The target is an HPr domain-containing protein from Pseudomonadota, and the sequence used here may cover just one domain of it. The binding site lies along a strand near its N-terminus and takes in the preceding loop, a neighbouring strand and part of a helix. The binder is a nanobody, numbered sequentially along its chain rather than by an antibody scheme. All structures and outcomes below are computed predictions, with no affinity measurements behind them.

Target sequence: MDKTKQSSTKIIRESVEIANRKGLHARAAAQFVKEASKFKANIHVQCRDRRVPATSIMGLMMLTAGLGTVIQIEATGLEALEAIQSLKNLVLNKFSEE

Starting nanobody: QVQLQESGGGLVQPGGSLRLSCAASGRTFYLHAMGWFRQAPGKGREFVASIDYNGSETDYTDSVKGRFTISRDNAKNTMYLQMNNLKPEDTATYYCARLRYYTDDTGPGDVDHWGQGTQVTVSS

Folding the sequences together gives this model.
């Protein structure tokens, strides 16, 4: 009985290009996990043929997503849209680094 | 700012085929999910088909499954809709749409940019 467009079972996925020089290295991965944790959403990141939960700093680093790499952020849950928008902005703002 | 331009509409007999194209401006086409919607006179815009950023996933409204195929060519910044075995109920203005995200439950609220539309008329 989902009456809203943004139900907790709706899967949404956005693609974003890594924009910071160091990519998803340790500090950037930690920021990503911290930001993701703010939302009531189940979040995964896919890069190439690997998909990892946004709760795992090591998982994110193992994606080896460098500058120019396209990653996909997939979310479900009550705040899935908000989570994806926030995480996309974090990536586009280069994790507040060069 | 993205602009979307549809082409390929026209008049066709029942059972016929048409291929719609949607040309997108800008440098970020390869990052966006895309879709086709249609609007018959007196009705709202309804979802027809969607395709993920790289074409790996597609979705269709039930009434077109098996007859319509969505595809994209990111090198040409173009999305397509191949429409086979056309029926009178497929008559509508077809709109290219850029989606805010790819989802398994696509509606007009998920669209951030619309094309101008192209008319498809299926009539004997």
């Amino acid at each position: 009985m989902d009456k809203t467009k943004q139900s907790s079972t709706k899967i949404i996925r956005e693609s974003v290009e890594i924009a910071n020089r160091k990519g998803l290295h340790a500090r950037a991965a930690a920021q990503f996990v911290k930001e993701a944790s703010k939302f009531k959403a189940n979040i995964h990141v896919q890069c190439r043929d690997r998909r990892v939960p946004a709760t795992s700093i090591m998982g994110l680093m193992m994606l080896t997503a460098g500058l120019g790499t396209v990653i996909q952020i997939e979310a479900t849950g009550l705040e899935a849209l908000e989570a994806i928008q926030s995480l996309k902005n974090l990536v586009l703002n280069k994790f507040s680094e060069e | 700012q993205v602009q979307l331009q549809e082409s390929g509409g026209g008049l066709v007999q029942p059972g016929g085929s048409l291929r719609l194209s949607c040309a997108a401006s800008g440098r970020t086409f390869y990052l966006h999910a895309m879709g086709w919607f249609r609007q018959a006179p007196g009705k709202g815009r309804e979802f027809v088909a969607s395709i993920d950023y790289n074409g790996s996933e597609t979705d269709y409204t039930d009434s077109v499954k098996g007859r319509f195929t969505i595809s994209r060519d990111n090198a040409k910044n173009t999305m397509y809709l191949q429409m086979n075995n056309l029926k009178p109920e497929d008559t509508a203005t077809y709109y290219c749409a850029r989606l805010r995200y790819y989802t398994d439950d696509t509606g007009p609220g998920d669209v951030d940019h619309w094309g101008q539309g192209t008319q498809v008329t299926v009539s004997s």

In the starting model, the nanobody's CDR3 ran alongside target residues Lys10 to Glu14 and reached Leu81 in the helix. CDR2 faced the target's Arg13 and Ser15, while CDR1 met its Glu17 and Val70. This nanobody served as the first lead, and each design was made from the current lead and compared with it.

## Design 1: L31I + D104E

In CDR1, Leu31 rested against the target's Val70. In CDR3, Asp104 lay against the target's Ile11 and hydrogen-bonded to its backbone. Predicted affinity decreased with the two edits, and they were dropped.

Ile31 only grazed Ser15 and Val70 of the target, and Glu104 only grazed Lys10 and Ile11. The binder's Tyr101 also lost contact with Glu14, as did Asp105 with Lys10. Both edits kept the chemistry but altered the shape, so a shifted branch or an extra methylene may have spoiled a close fit.

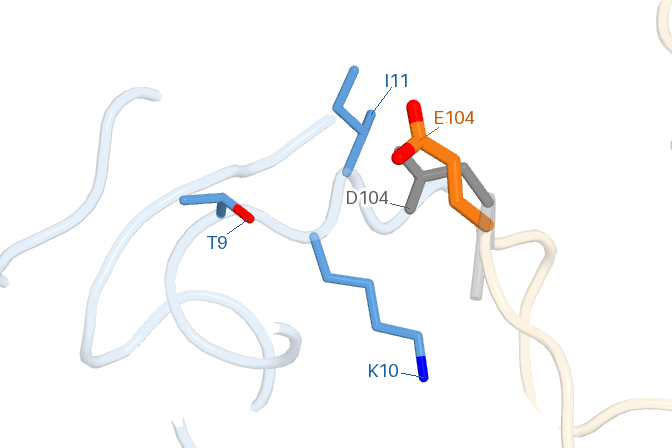
The D104E edit beside target Thr9, Lys10 and Ile11, with the old side chain in gray, the new one in orange and target residues in blue. Only one of the repeated predictions is pictured each time, with dashes for its possible hydrogen bonds; the text follows the consensus of the predictions, so the two can differ.

## Design 2: D52P

Asp52 in CDR2 formed a salt bridge with the target's Arg13. The predicted effect of putting proline there was negative, so the lead kept its aspartate.

Pro52 made no lasting contact with the target. Proline has no charge to offer an arginine, and it also restricts the backbone. The missing salt bridge is the simplest explanation.

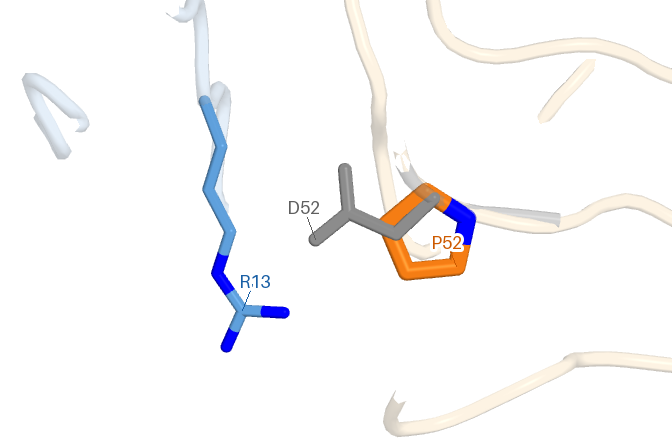
The D52P edit next to target Arg13.

## Design 3: Y101D

Tyr101 in CDR3 lay against Ile12, Glu14 and Leu81 of the target, spanning strand and helix. Replacing it with aspartate caused a large decrease in predicted affinity, and the edit was discarded.

The variant could not be placed reliably on the target, so its contacts are unknown. Aspartate would probably cover little of the hydrophobic surface of Ile12 and Leu81, and would bring a negative charge close to Glu14.

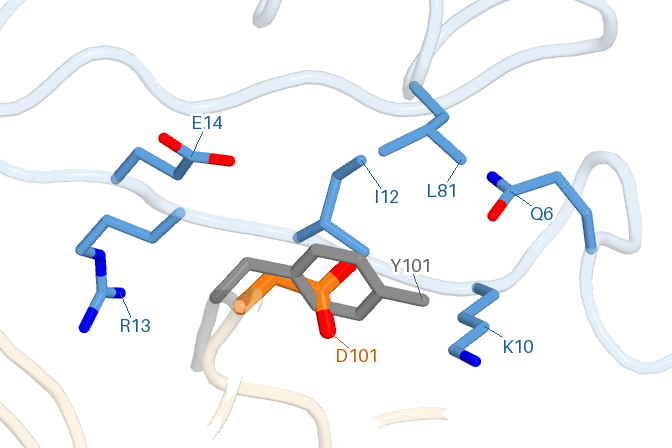
The Y101D variant laid onto the earlier design's pose, with target residues including Ile12, Glu14 and Leu81.

## Design 4: T103Q

Thr103 in CDR3 touched the target's Lys10 and hydrogen-bonded to the backbone of Ile11. With glutamine in its place, the predicted effect was strongly negative and the lead stayed unchanged.

No dependable binding arrangement emerged. Threonine holds its hydroxyl close to the main chain and favors an extended conformation. Glutamine is polar too, but may be too long and flexible for a position so near the target's backbone.

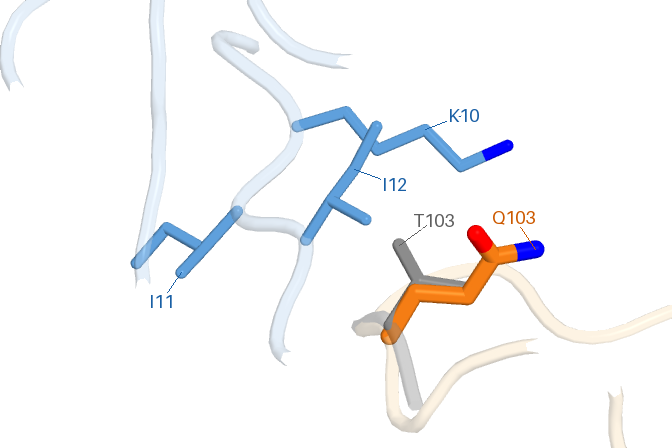
The T103Q edit beside target Lys10, Ile11 and Ile12.

## Design 5: Y30H + N54D

Tyr30 in CDR1 hydrogen-bonded to the target's Glu17 and leaned on Val70, whereas Asn54 in CDR2 had no regular partner on the target. Predicted affinity decreased sharply, and neither edit was kept.

His30 only brushed Glu17, and Asp54 stayed clear of the target. Histidine is shorter than tyrosine and may have been unable to reach both partners. That makes position 30 the likelier cause, although the added charge at 54 could have contributed.

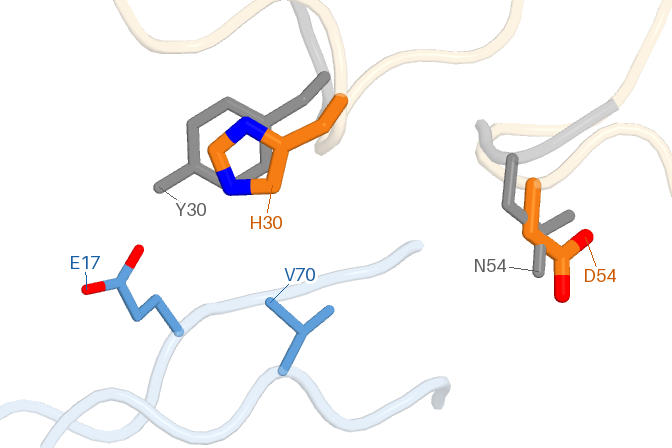
The Y30H + N54D edits, with target Glu17 and Val70.

## Design 6: Y102G

The backbone of Tyr102 in CDR3 formed a hydrogen bond with the backbone of the target's Arg13. Glycine here had a large negative effect on predicted affinity and was rejected.

The model gave no trustworthy placement for this variant. Glycine can make the same main-chain bond in principle, but its flexibility may have left the loop less ready to line up with the target strand.

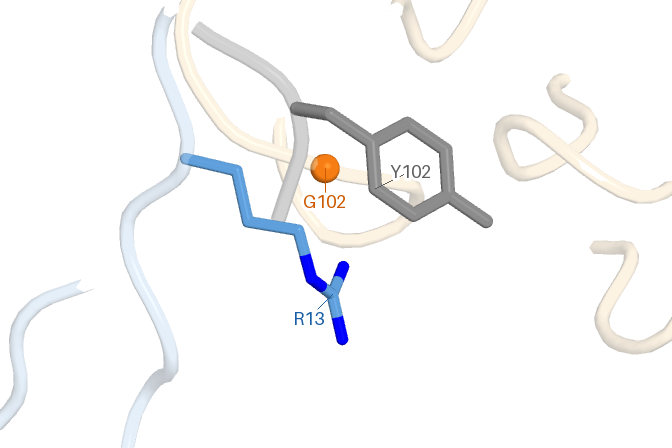
The Y102G edit near target Arg13.

## Design 7: Y102M

This design gave methionine to the same position, where tyrosine had paired backbone to backbone with the target's Arg13. Predicted affinity again decreased steeply, and Tyr102 remained.

The binding mode was uncertain here as well. Since methionine has a sizeable side chain, glycine's flexibility cannot explain both results. The aromatic ring may support the loop or lie favorably along the arginine, though the backbone bond alone does not account for the preference.

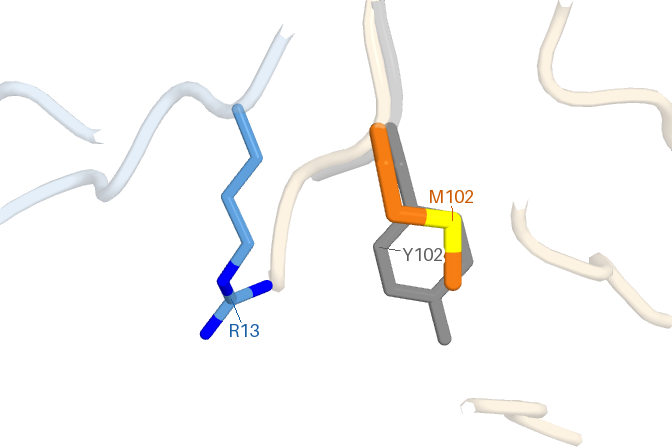
The Y102M edit near target Arg13.

## Design 8: L31Y + D105Y

Leu31 touched the target's Val70, and Asp105 in CDR3 sat against its Lys10. Changing both to tyrosine had a strongly negative predicted effect, so the pair was set aside.

The variant found no well-defined position on the target. A ring at 31 might crowd Val70, while a ring at 105 removes a negative charge beside a lysine. Either edit could have been responsible.

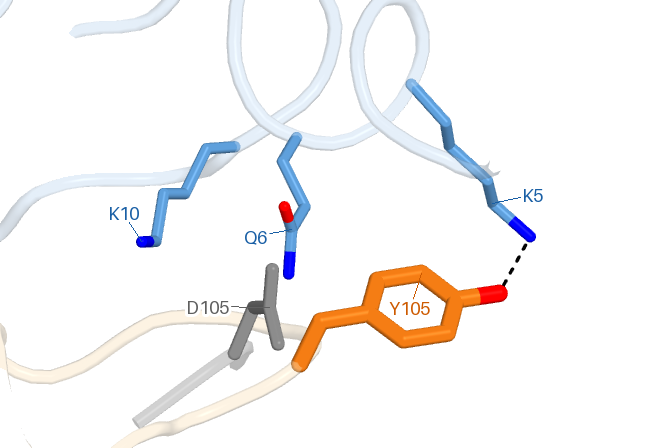
The D105Y edit with target Lys5, Gln6 and Lys10.

## Design 9: Y53I + G107L

Tyr53 in CDR2 rested on the target's Ser15, and Gly107 in CDR3 made no consistent target contact. Predicted affinity decreased, and the current lead stood.

Ile53 touched both Ser15 and Gln72 of the target, while Leu107 remained out of contact. These contacts do not explain the decrease. A flat ring may suit the strand surface better than a branched chain, or CDR3 may have needed glycine's freedom at 107.

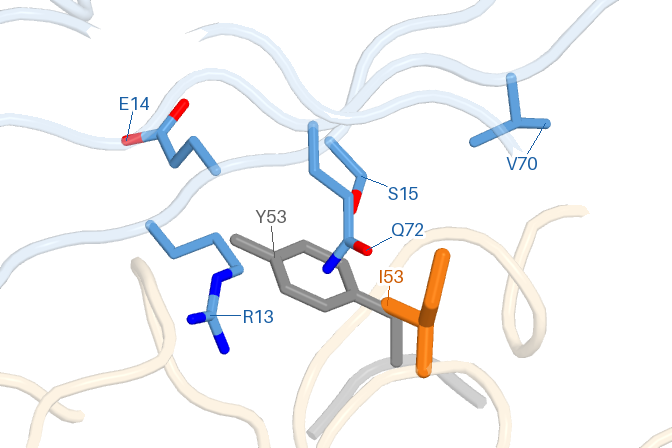
The Y53I edit among target residues including Ser15, Val70 and Gln72.

## Design 10: Y101L + Y102R

Tyr101 covered the target's Ile12, Glu14 and Leu81, and Tyr102 made the backbone bond to Arg13. Exchanging them for leucine and arginine brought a large decrease in predicted affinity, and both tyrosines were retained.

No reliable complex was obtained. Leucine is hydrophobic but lacks tyrosine's reach, and Arg102 would place a positive charge near the target's Arg13. With both changed at once, this design cannot show whether leucine alone would be tolerated.

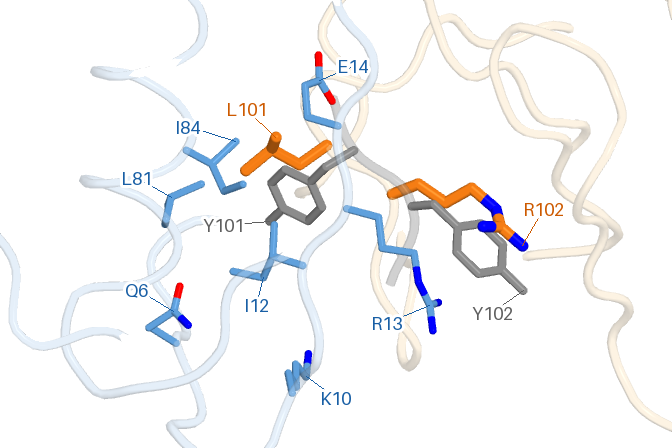
The Y101L + Y102R edits with target residues including Ile12, Arg13, Glu14 and Leu81.

## Design 11: D110F

Asp110 in CDR3 formed a salt bridge with the target's Lys10. The predicted effect of phenylalanine was strongly negative, and the edit went no further.

The model could not settle on how this variant would bind. The edit removed a charge partner for Lys10, but a bulky hydrophobic ring could also have disturbed the shape of CDR3.

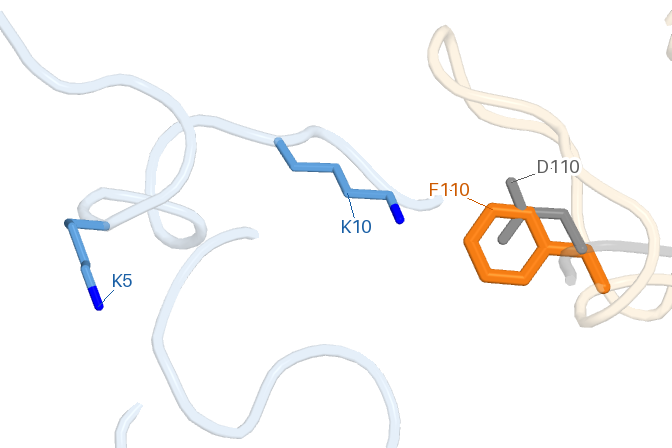
The D110F edit with target Lys5 and Lys10.

## Design 12: D104N

Asp104 lay against the target's Ile11 and hydrogen-bonded to its backbone. With asparagine there, predicted affinity increased, and this design became the current lead.

Asn104 preserved both interactions and added a backbone-to-backbone hydrogen bond with Ile11. Asparagine is about the size of aspartate, but it is neutral and its amide can donate hydrogen bonds as well as accept them. That probably suited the target's exposed main chain and let the two backbones pair more closely. The longer, charged glutamate in design 1 had barely held on here.

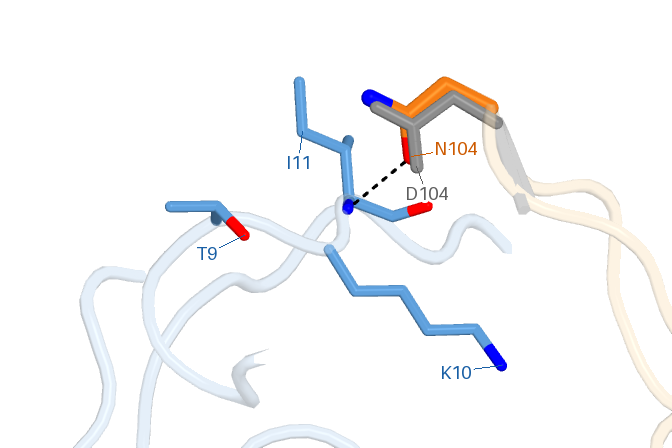
The D104N edit beside target Thr9, Lys10 and Ile11.

## Design 13: E57Q + Y102K

Glu57 in CDR2 formed a salt bridge with the target's Arg13, whose backbone was bonded to that of Tyr102. The combined predicted effect was negative, leaving the D104N design as the current lead.

Gln57 made only glancing contact with Arg13. Lys102 kept the backbone bond but brought its positive charge close to the arginine. Both edits probably made the surroundings of Arg13 less favorable. The backbone bond could evidently survive without a ring at 102, at least with Asn104 present.

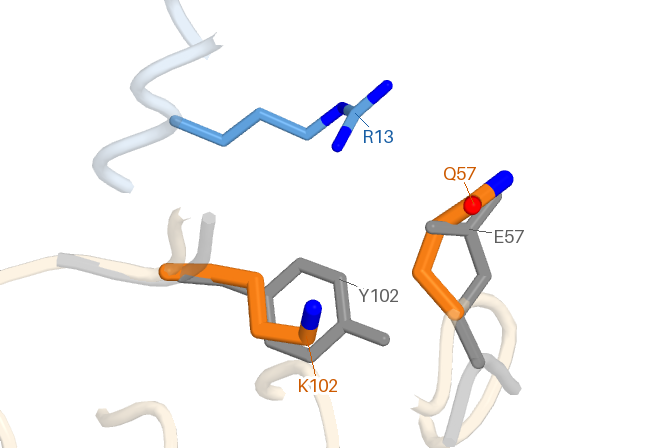
The E57Q + Y102K edits around target Arg13.

## Design 14: E57D + R100K

Glu57 was salt-bridged to the target's Arg13, and Arg100 in CDR3 just brushed its Glu14. These charge-preserving edits had a positive predicted effect, and both were carried into the new lead.

Asp57 kept the salt bridge, and Lys100 stayed at the fringe of Glu14. The target's Lys10 gained contact with Asn104 but lost its contact with Thr103 and its salt bridge to Asp110, so that bridge appeared dispensable. A shorter acid may hold Arg13 with less loss of flexibility, but the contacts give no clear reason for the gain, and neither edit was tested alone.

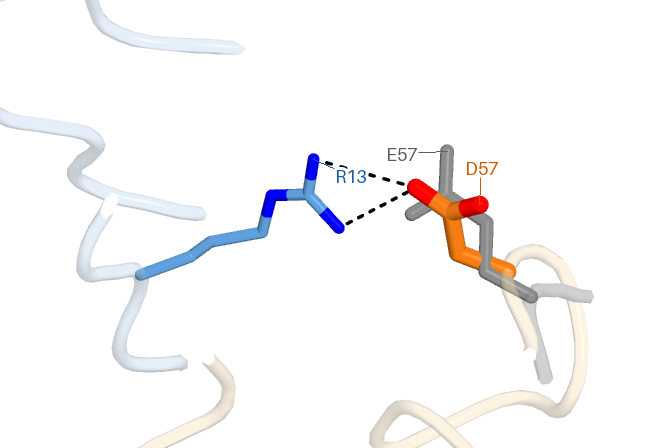
The E57D edit next to target Arg13.

## Design 15: D52Y

In the current lead, Asp52 had its salt bridge to the target's Arg13 and also a hydrogen bond to Gln72. Tyrosine decreased predicted affinity by a wide margin and was not adopted.

Tyr52 pressed against both residues but made neither polar interaction. Elsewhere, Tyr101 lost contact with the target's Glu14. The target's Lys10 parted from Asn104 and Asp105 while regaining Thr103 and the Asp110 salt bridge. As with proline, losing the charge was probably costly, and the ring's bulk may also have shifted the binder.

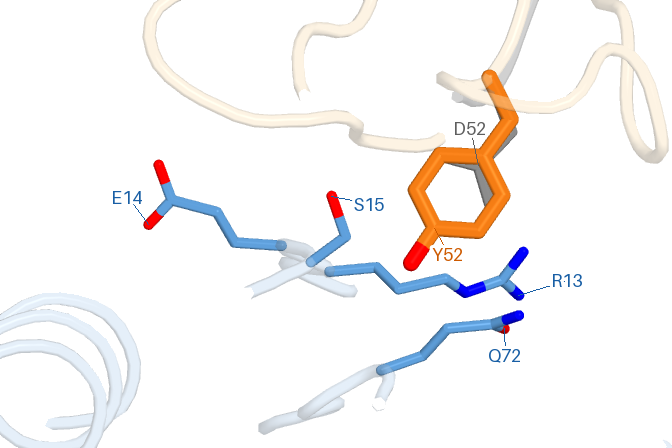
The D52Y edit with target Arg13, Glu14, Ser15 and Gln72.

## Design 16: L31I + T103F

Leu31 sat against the target's Val70, and Thr103 hydrogen-bonded to the backbone of its Ile11. The predicted effect was large and negative, so both edits were abandoned.

The variant had no convincing placement on the target. Phenylalanine lacks a hydroxyl and, like glutamine in design 4, is larger than threonine, which suggests that position 103 needs a small polar residue. However, L31I had also appeared in design 1 and may have shared in the loss.

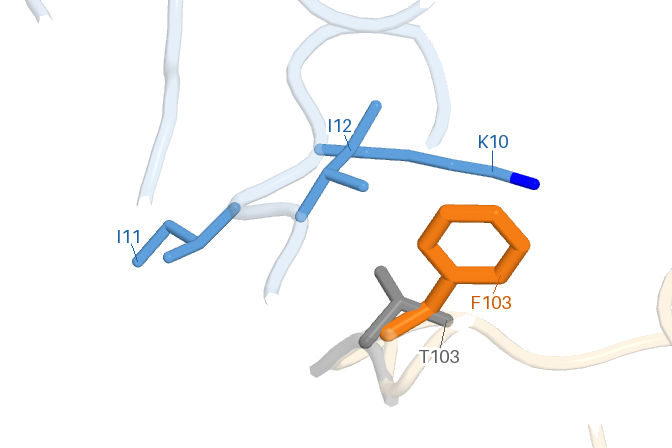
The T103F edit beside target Lys10, Ile11 and Ile12.

## Design 17: Y53W + D59P

Tyr53 lay on the target's Ser15, while Asp59, further along CDR2, had no stable target contact. Predicted affinity increased, and the design took over as the current lead with both edits.

Trp53 spread across the target's Ser15, Val70 and Gln72, although Asp52 gave up its hydrogen bond to Gln72. The broad indole ring plausibly covered the neighbouring strands better than tyrosine or isoleucine had. Pro59 did not engage the target but might have stiffened the binder, so the gain cannot be assigned to tryptophan alone.

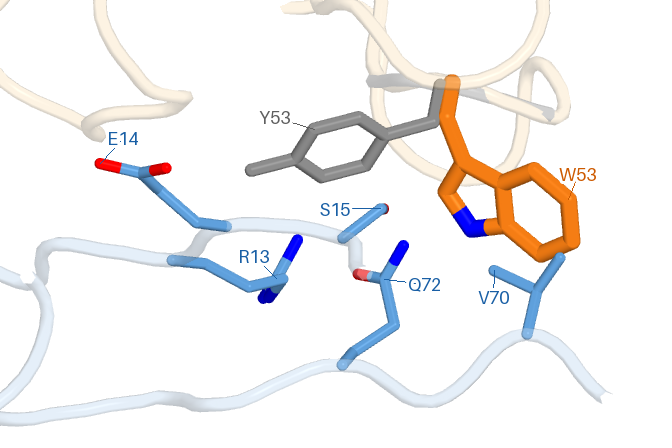
The Y53W edit among target residues including Ser15, Val70 and Gln72.

## Design 18: Y30K + D52N

Tyr30 hydrogen-bonded to the target's Glu17, and Asp52 was salt-bridged to its Arg13. A large decrease in predicted affinity followed, and the current lead was kept.

Lys30 only skimmed Glu17, forming no salt bridge despite their opposite charges. Asn52 made only faint contact with Arg13 and Gln72. The aspartate-to-asparagine change that had helped beside the target's backbone at 104 here removed an arginine's charge partner, probably at a cost, though Lys30 may have contributed too.

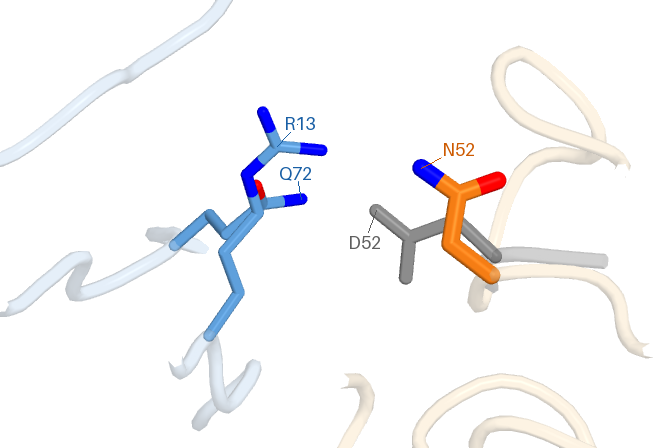
The D52N edit with target Arg13 and Gln72.

## The resulting nanobody

The best design overall was design 17, carrying Y53W + E57D + D59P + R100K + D104N. Its predicted affinity was far higher than that of the starting nanobody, and its interface was modelled with confidence.

Final nanobody: QVQLQESGGGLVQPGGSLRLSCAASGRTFYLHAMGWFRQAPGKGREFVASIDWNGSDTPYTDSVKGRFTISRDNAKNTMYLQMNNLKPEDTATYYCARLKYYTNDTGPGDVDHWGQGTQVTVSS

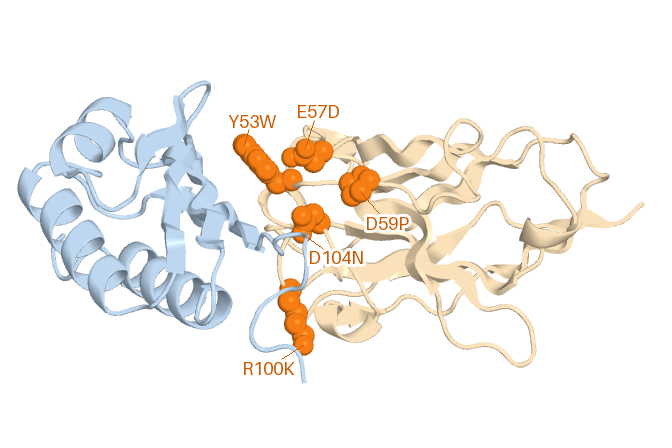
The whole final complex, with the target in pale blue, the binder in pale orange and the side chains that differ from the start as orange spheres.

## What this target wants from a binder

The predictions favored a CDR3 that followed the target's strand closely. Tyrosine at binder position 101 covered Ile12, Glu14 and Leu81, and tyrosine at 102 lay against Arg13 while pairing with its backbone. Compact polar residues suited the next positions: Thr103 bonded to the backbone of Ile11, Asn104 bonded to the backbones of Thr9 and Ile11, and Asp105 rested against Lys10. Aspartate was preferred over phenylalanine at 110, even though its salt bridge did not persist.

In CDR2, the predictions favored acids at 52 and 57 to pair with the target's Arg13, and a broad aromatic at 53 over Ser15, Val70 and Gln72. In CDR1, they favored tyrosine at 30 for the hydrogen bond to Glu17 and leucine at 31 against Val70. The evidence for 30, 31, 53, 57 and 105 came only from combined edits and is less certain.

The changes to avoid, by these predictions, were removing negative charge or adding positive charge near the target's Arg13, replacing the tyrosines at 101 and 102, and putting longer or bulkier side chains at 103 and 104, where the binder ran closest to the target's backbone.